# Mutations in a minibinder against a Streptomyces family I36 peptidase inhibitor

The binder covered a surface of short strands and adjoining loops, where aromatic side chains lay among glycines, amides and aspartates. That surface belonged to a family I36 peptidase inhibitor from an unclassified Streptomyces.

Target sequence: MQVVRTFMGRAAALAAAAGAAVVLAGSPASASVGGFWSTTCNYGRGCLTLANGSGQGGPVWNLDGCGAGDVQDYFRSGQAHGNRVRVTYVNNTWDEIAPWTSRPLDGNNLAVWVYVYC

Starting binder, 79 residues: MTFEEFYRRFYELLQKLSPEEAKERLARHKREMREVARRYGIPLEAFAGLPFLAPETPRNRRIFAPVMERTLARARALL

A model of the two together, with the target as the first chain:
Amino acid sequence: MQVVRTFMGRAAALAAAAGAAVVLAGSPASASVGGFWSTTCNYGRGCLTLANGSGQGGPVWNLDGCGAGDVQDYFRSGQAHGNRVRVTYVNNTWDEIAPWTSRPLDGNNLAVWVYVYC
Amino acid sequence: MTFEEFYRRFYELLQKLSPEEAKERLARHKREMREVARRYGIPLEAFAGLPFLAPETPRNRRIFAPVMERTLARARALL
Repeated sequence: MQVVRTFMGRAAALAAAAGAAVVLAGSPASASVGGFWSTTCNYGRGCLTLANGSGQGGPVWNLDGCGAGDVQDYFRSGQAHGNRVRVTYVNNTWDEIAPWTSRPLDGNNLAVWVYVYC
Repeated sequence: MTFEEFYRRFYELLQKLSPEEAKERLARHKREMREVARRYGIPLEAFAGLPFLAPETPRNRRIFAPVMERTLARARALL
């Protein structure tokens, strides 16, 4: 699960994930893709659009970086610019967004993890 | 209650709600947290999910506790 900053590291993998309690074990530190909220998907970024509500600045999470990142929200759609993006849900299913495409996502399933292929 | 324990409990409750209600509860909580943060001048860090990543200090726990308690009570009431 999570503490304020590190809460979301693995806590995207949260005890709540998959309907089972998850104990976050101490793991080697790994890079985590961050991002920012906006009303738009900025050119060159992978983006995930909220199914409901907004973050600070808008409903579009613009991914910043390569590799794994934690999320903990519901997204209705995604847009990849130059990089394939995988979105993994709490029930261990996933969707992939091919480079240079946009597609719907499963907005009824809690997304817990993303991977940006660079 | 720590921020971590609050969010663990909240997301556990969200998984028991219909998807529509879970999305609405999460969106409402994020709005309420942002309003309290604005009122007290507490900056929130961006994250895809939780509406804030603020330091968990004794002061911030006191400031946010009413929203957190209300959020849990509202979610439980829908079960």

In the starting design, the binder's first helix reached target Gln72 and Leu110, and its second lay across target Asn52, Asp73, Tyr74 and Asn108. A binder loop met the strands carrying target Trp37, Trp61 and Asp70. All structures were computed, and each mutation's effect was inferred from the predicted interface rather than measured. Every trial was made on the current lead, the best design up to that point.

1. Y7L made predicted binding much weaker than in the starting design, which remained the current lead. Neither tyrosine nor leucine at this first-helix position had a steady contact with the target. The binder shifted, however: its Tyr11 traded a hydrogen bond to the backbone of target Gln72 for one to the side chain, and its Glu4 and Ala27 left target Phe7 and Asn52, respectively. The cost was probably indirect.

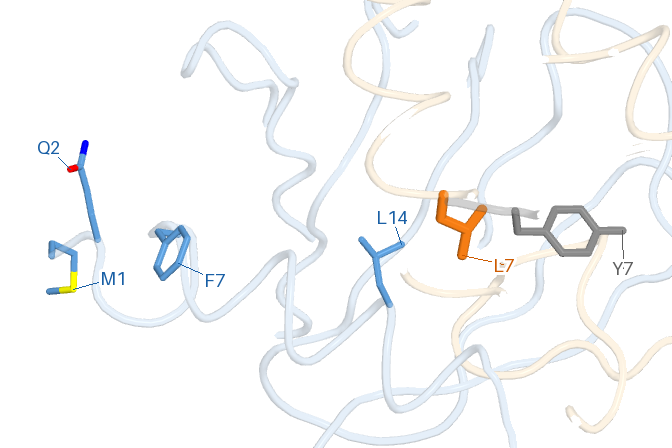
Y7L is shown with target Met1, Gln2, Phe7 and Leu14, with the old side chain gray, the new one orange and target residues blue. Only one of the repeated predictions is pictured each time, with dashes for its possible hydrogen bonds; only those that persist from model to model count as bonds in the text.

2. A48S weakened predicted binding and was not kept. In the binder's loop, Ala48 had nestled against target Trp37, Trp61 and Val71 and shared a backbone hydrogen bond with target Gln72. Serine held none of these contacts, perhaps because its hydroxyl suited that nonpolar spot less well. The pose shifted, bringing binder Gly49 and Leu50 to target Trp37.

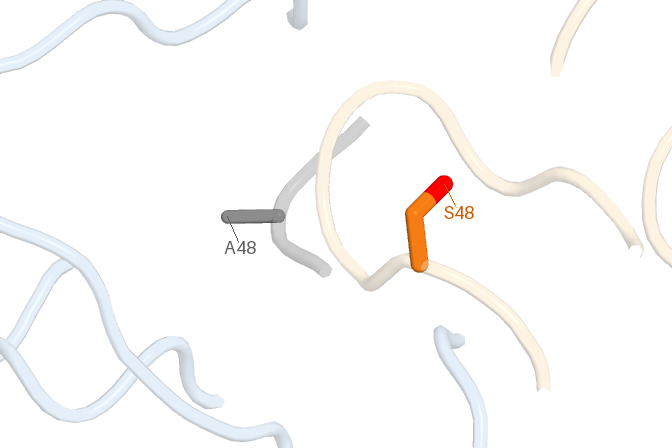
A48S is shown with the old binder laid onto the new pose and no target residue near enough to draw.

3. A46E+A48S gave stronger predicted binding and became the current lead. Binder Ala46 had rested on target Trp61, whereas glutamate lay against target Trp37 and Gln56 and hydrogen-bonded to the latter's backbone. Binder Ser48 only grazed the target. Since A48S alone had been unfavorable, the longer, polar side chain at 46 appeared to supply the gain, at least alongside serine.

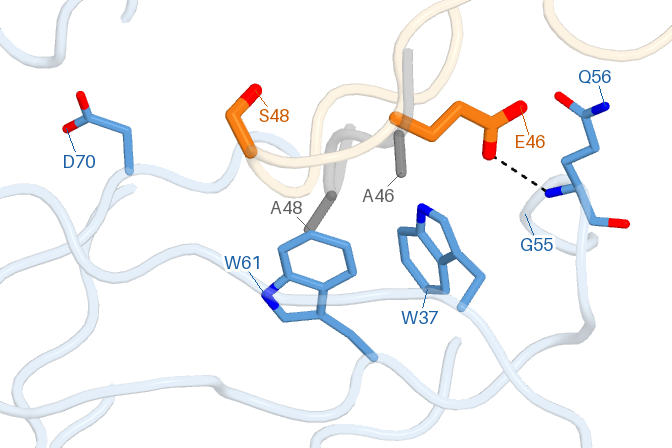
A46E+A48S is shown with target Trp37, Gln56, Trp61 and Asp70, the old binder laid onto the new pose.

4. With K30L, predicted binding was far weaker, and the mutation was dropped. Lys30, on the binder's second helix, had formed a salt bridge with target Asp73. The leucine variant could not be placed reliably on the target, suggesting that this charge pair helped to anchor the helix.

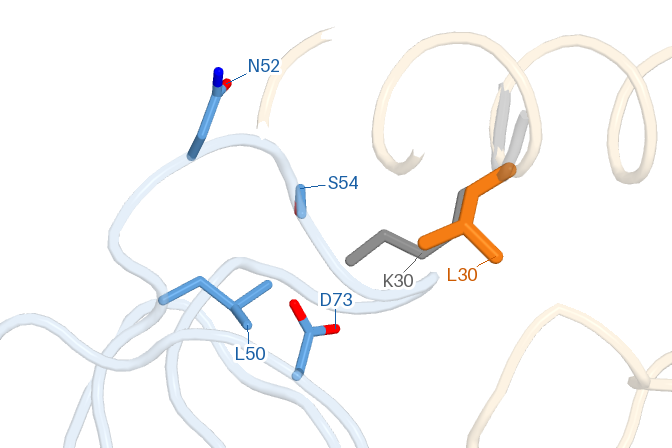
K30L is laid onto the earlier design's pose beside target Leu50, Asn52, Ser54 and Asp73.

5. F47G strengthened predicted binding and was carried forward. In the current lead, binder Phe47 had only brushed target Trp61. Glycine made a backbone-to-backbone hydrogen bond with target Gly35, while the backbone of binder Ser48 bonded to target Trp37 and binder Leu50 moved from target Gln72 to Asp70. Exchanging a little-used ring for flexibility may have let the loop's main chain settle against the strand.

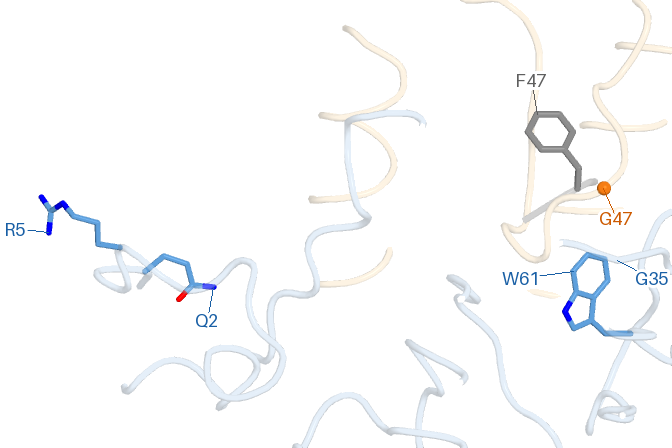
F47G is shown with target Gln2, Arg5, Gly35 and Trp61.

6. A27D+L50Q left predicted binding much weaker, so neither mutation was retained. On the second helix, binder Ala27 had touched target Asn52, and aspartate there put a negative charge near target Asp73. In the loop, binder Leu50 had covered target Asp70 and Val71, but glutamine reached only Asp70. Charge repulsion and lost nonpolar contact were both plausible causes, and the trial did not separate them.

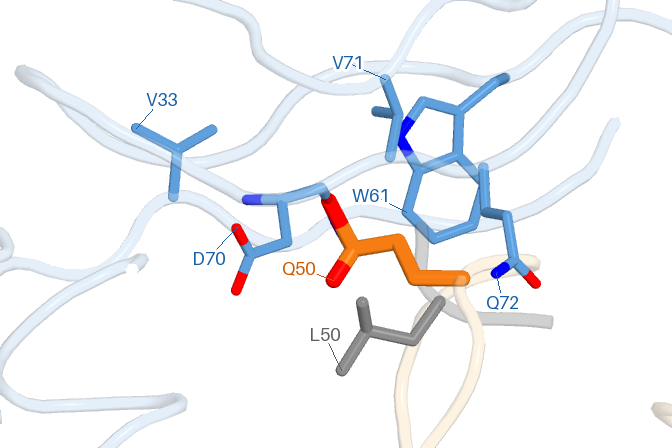
L50Q is shown with target Val33, Trp61, Asp70, Val71 and Gln72.

7. P19R produced far weaker predicted binding and was set aside. Binder Pro19, early in the second helix, had leaned on target Asn108. Arginine lay against target Tyr74 and hydrogen-bonded to target Asn108 and the Gly107 backbone, but the binder took a different pose. Proline's rigidity may have mattered more than the added bonds.

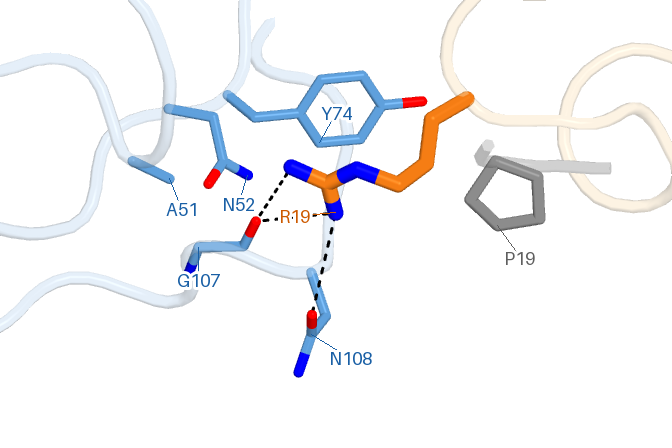
P19R is shown with target Asn52, Tyr74, Gly107 and Asn108.

8. After L14R, predicted binding was much weaker, and the current lead stood. Binder Leu14, in the first helix, had made only glancing contact with target Tyr74, and the arginine variant had no dependable placement. So small a contact did not explain the loss; leucine may instead have supported the binder's own fold.

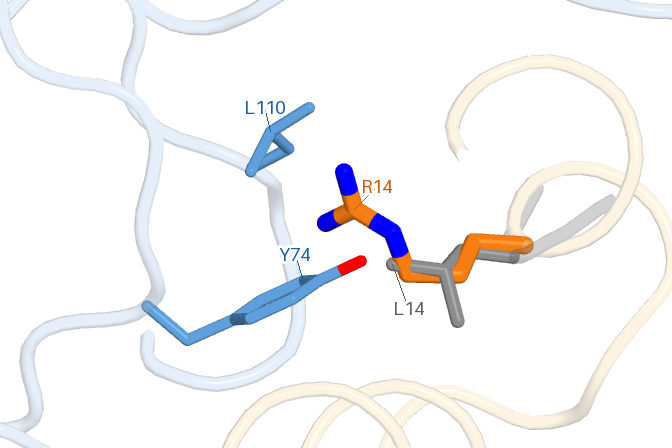
L14R is laid onto the earlier design's pose beside target Tyr74 and Leu110.

9. K30R weakened predicted binding, so lysine stayed. Arginine preserved the salt bridge to target Asp73 and also touched target Trp37. The pose shifted, though, and binder Ser48 lost its backbone bond to that tryptophan while binder Leu50 left target Asp70 and Val71. Keeping the charge was less costly than removing it, but the bulkier group seemed to unsettle the loop.

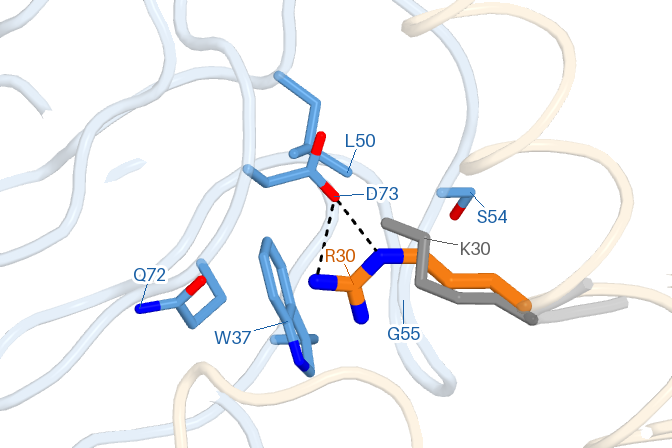
K30R is shown with target Trp37, Ser54, Gln72 and Asp73.

10. Y11H made predicted binding far weaker and was discarded. From the first helix, binder Tyr11 had pressed against target Gln72 and Leu110 and hydrogen-bonded to the Gln72 backbone. With histidine, no trustworthy arrangement of the complex emerged. Its smaller, more polar ring probably covered this patch poorly.

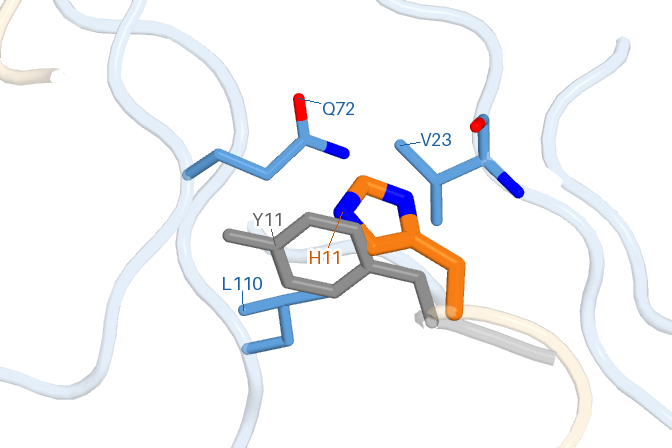
Y11H is laid onto the earlier design's pose beside target Val23, Gln72 and Leu110.

11. For K16V+K30Q, predicted binding was much weaker than for the current lead, which was kept. Binder Lys16, in the first helix, had had no lasting target contact, whereas binder Lys30 had paired with target Asp73. The variant's position on the target was uncertain. Loss of the salt bridge would fit the K30L result, although valine, which is less suited to helices, could also have contributed.

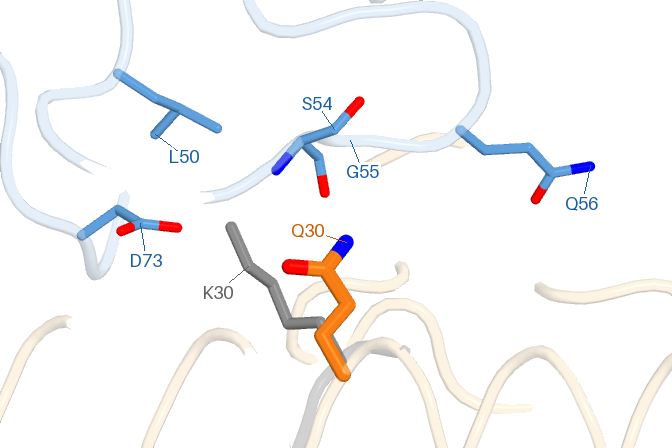
K30Q is laid onto the earlier design's pose beside target Ser54, Gln56 and Asp73.

12. G47M+L53D led to far weaker predicted binding and was not adopted. Methionine lost the backbone bond that binder Gly47 had made with target Gly35 and found no steady partner. Loop position 53 made no consistent target contact as either leucine or aspartate. The binder sat in a different pose, which could have reflected lost flexibility at 47, the new charge at 53, or both.

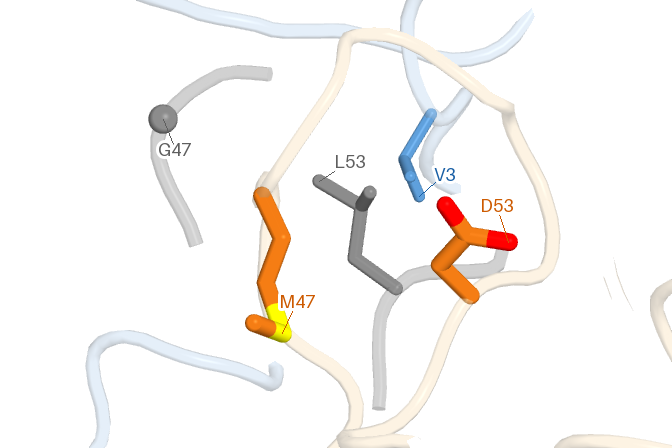
G47M+L53D is shown with target Val3, the old binder laid onto the new pose.

13. E12M gave weaker predicted binding, leaving the current lead in place. Neither residue at this first-helix position engaged the target steadily. In the shifted pose, binder Ser48 touched target Val71 but lost its bond to target Trp37, and binder Leu50 left target Asp70 and Val71. The contacts did not reveal how the mutation affected the loop.

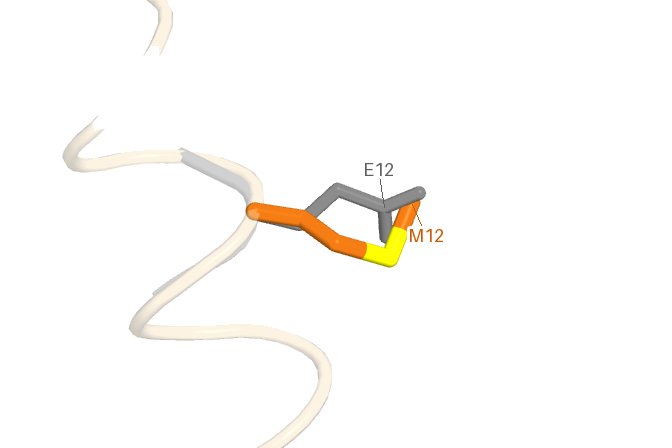
E12M is shown with the old binder laid onto the new pose and no target residue within drawing range.

14. Y7R made predicted binding stronger, and this variant became the current lead. Where binder Tyr7 had lacked a steady partner, arginine lay along target Gln72 and hydrogen-bonded to it. Binder Leu50 and Pro51 also closed onto that glutamine, although binder Ser48 lost its bond to target Trp37. Arginine's length and polar tip apparently offered an interaction that neither tyrosine nor leucine had supplied.

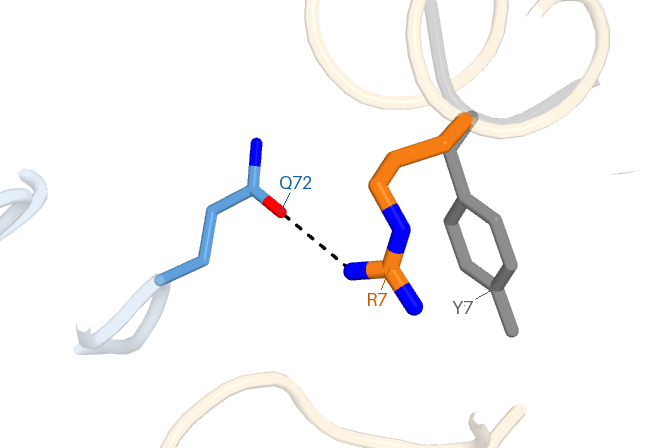
Y7R is shown with target Gln72.

15. S48A, a return to the starting residue, made predicted binding much weaker, so serine was retained. Binder Ser48 had only skimmed target Trp37 and Trp61. Alanine regained contact with target Trp61 and Val71 and the backbone bond to target Gln72. However, binder Gly47 lost its bond to target Gly35, and binder Leu50 and Pro51 left target Asp70 and Gln72, respectively. Alanine had been preferable in the original loop, but here it seemed to favor a competing arrangement.

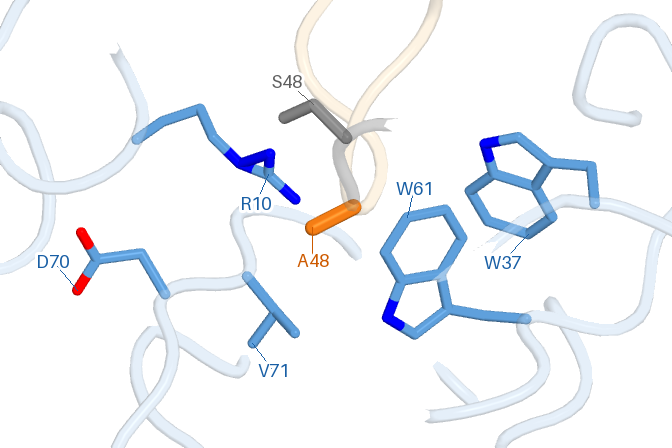
S48A is shown with target Trp37, Trp61, Asp70 and Val71, the old binder laid onto the new pose.

16. With E46D, predicted binding was weaker, and glutamate stayed. Binder Glu46 had rested against target Gln56. Aspartate instead touched target Trp37 and hydrogen-bonded to its backbone, while binder Pro51 came away from target Gln72. As the charge was unchanged, side-chain reach was the likely difference.

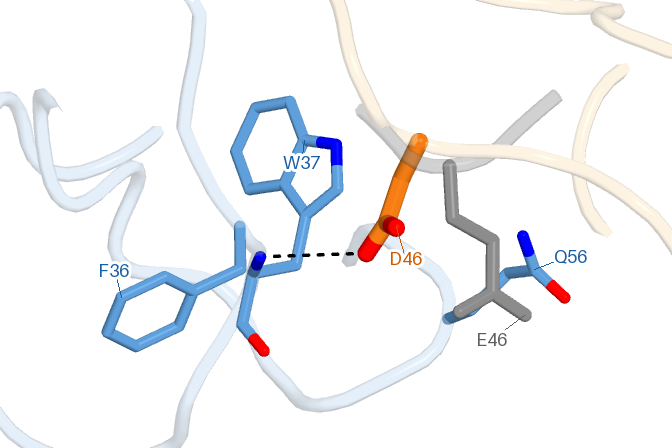
E46D is shown with target Phe36, Trp37 and Gln56.

17. G47E+P51F resulted in far weaker predicted binding and was dropped. The backbone of binder residue 47 bonded to target Trp37 in place of Gly35, and phenylalanine at 51 met target Phe7 and Met8 where proline had met Gln72. Binder Leu50 also lost target Asp70 and Gln72. The loop appeared to have been drawn off its earlier footing, though neither mutation could be singled out.

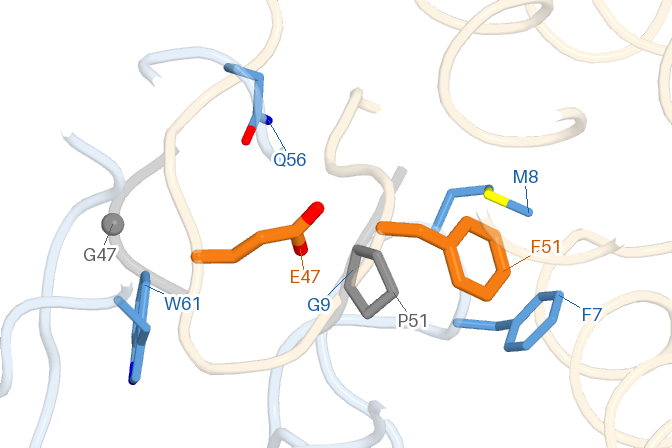
G47E+P51F is shown with target Phe7, Met8, Gln56 and Trp61, the old binder laid onto the new pose.

18. Y11F left predicted binding essentially unchanged, and the current lead kept tyrosine. Phenylalanine preserved the contacts with target Gln72 and Leu110 but had no hydroxyl to bond to the Gln72 backbone. Together with Y11H, this suggested that the large, nonpolar ring did most of the work and that the hydrogen bond was dispensable.

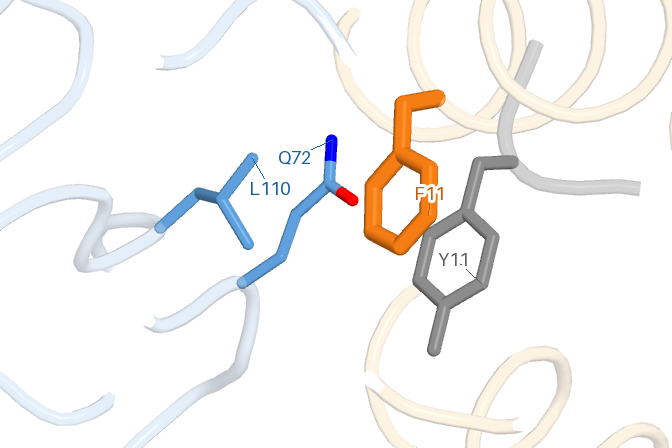
Y11F is shown with target Gln72 and Leu110.

19. K30Q+L50F made predicted binding much weaker and was not carried forward. Binder Lys30 had paired with target Asp73, and binder Leu50 had lain across target Asp70, Val71 and Gln72. The variant could not be positioned with any certainty. This matched the other trials that removed the charge at 30, so the effect of phenylalanine itself remained unknown.

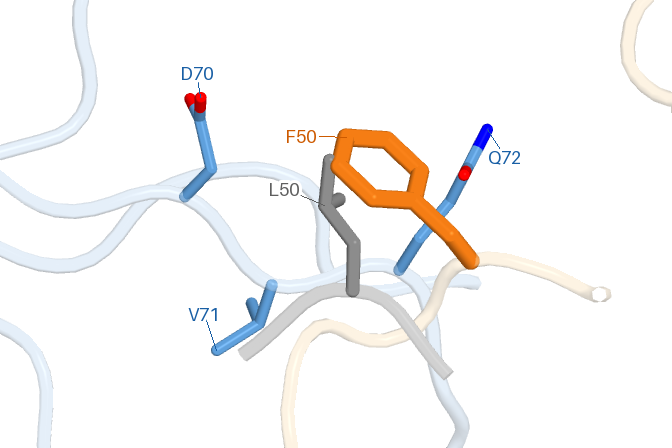
L50F is laid onto the earlier design's pose beside target Asp70, Val71 and Gln72.

The best design overall came from trial 14 and carried Y7R+A46E+F47G+A48S. Its predicted binding was much stronger than that of the starting design, and its interface was modelled with confidence.

Final binder: MTFEEFRRRFYELLQKLSPEEAKERLARHKREMREVARRYGIPLEEGSGLPFLAPETPRNRRIFAPVMERTLARARALL

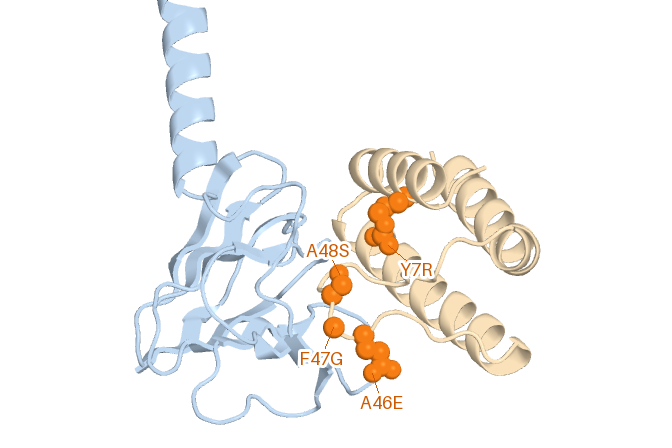
The whole final complex is shown with the target pale blue, the binder pale orange and the side chains that differ from the start as orange spheres.

On the binder's helices, the predictions favored a positive charge at 30 opposite target Asp73, with lysine preferred to arginine. They favored tyrosine or phenylalanine at 11 against target Gln72 and Leu110, and arginine at 7 to hydrogen-bond with that same glutamine. Binder Pro19 and Leu14 were each preferred to arginine, possibly for structural reasons. Binder Gln15, Ala22, Lys23, Glu24, Leu26 and Arg34 also contacted the target's loops, but their alternatives went untested.

In the binder's loop, the predictions favored a combination: glutamate at 46 reaching target Gln56, glycine at 47 pairing with the backbone of target Gly35, and serine at 48, which was unfavorable when introduced alone. Nonpolar binder Leu50 and Pro51 covered the target stretch from Asp70 to Gln72, though they were changed only in paired mutations.

The predictions argued against a neutral residue at binder position 30, histidine at 11, leucine at 7, methionine at 12 and a shorter acid at 46. Less certainly, they disfavored an acid at 27 near target Asp73 and larger side chains at 47. New local contacts were often a poor trade when they came with the loss of the loop's hold on target Gly35 or on Asp70 to Gln72.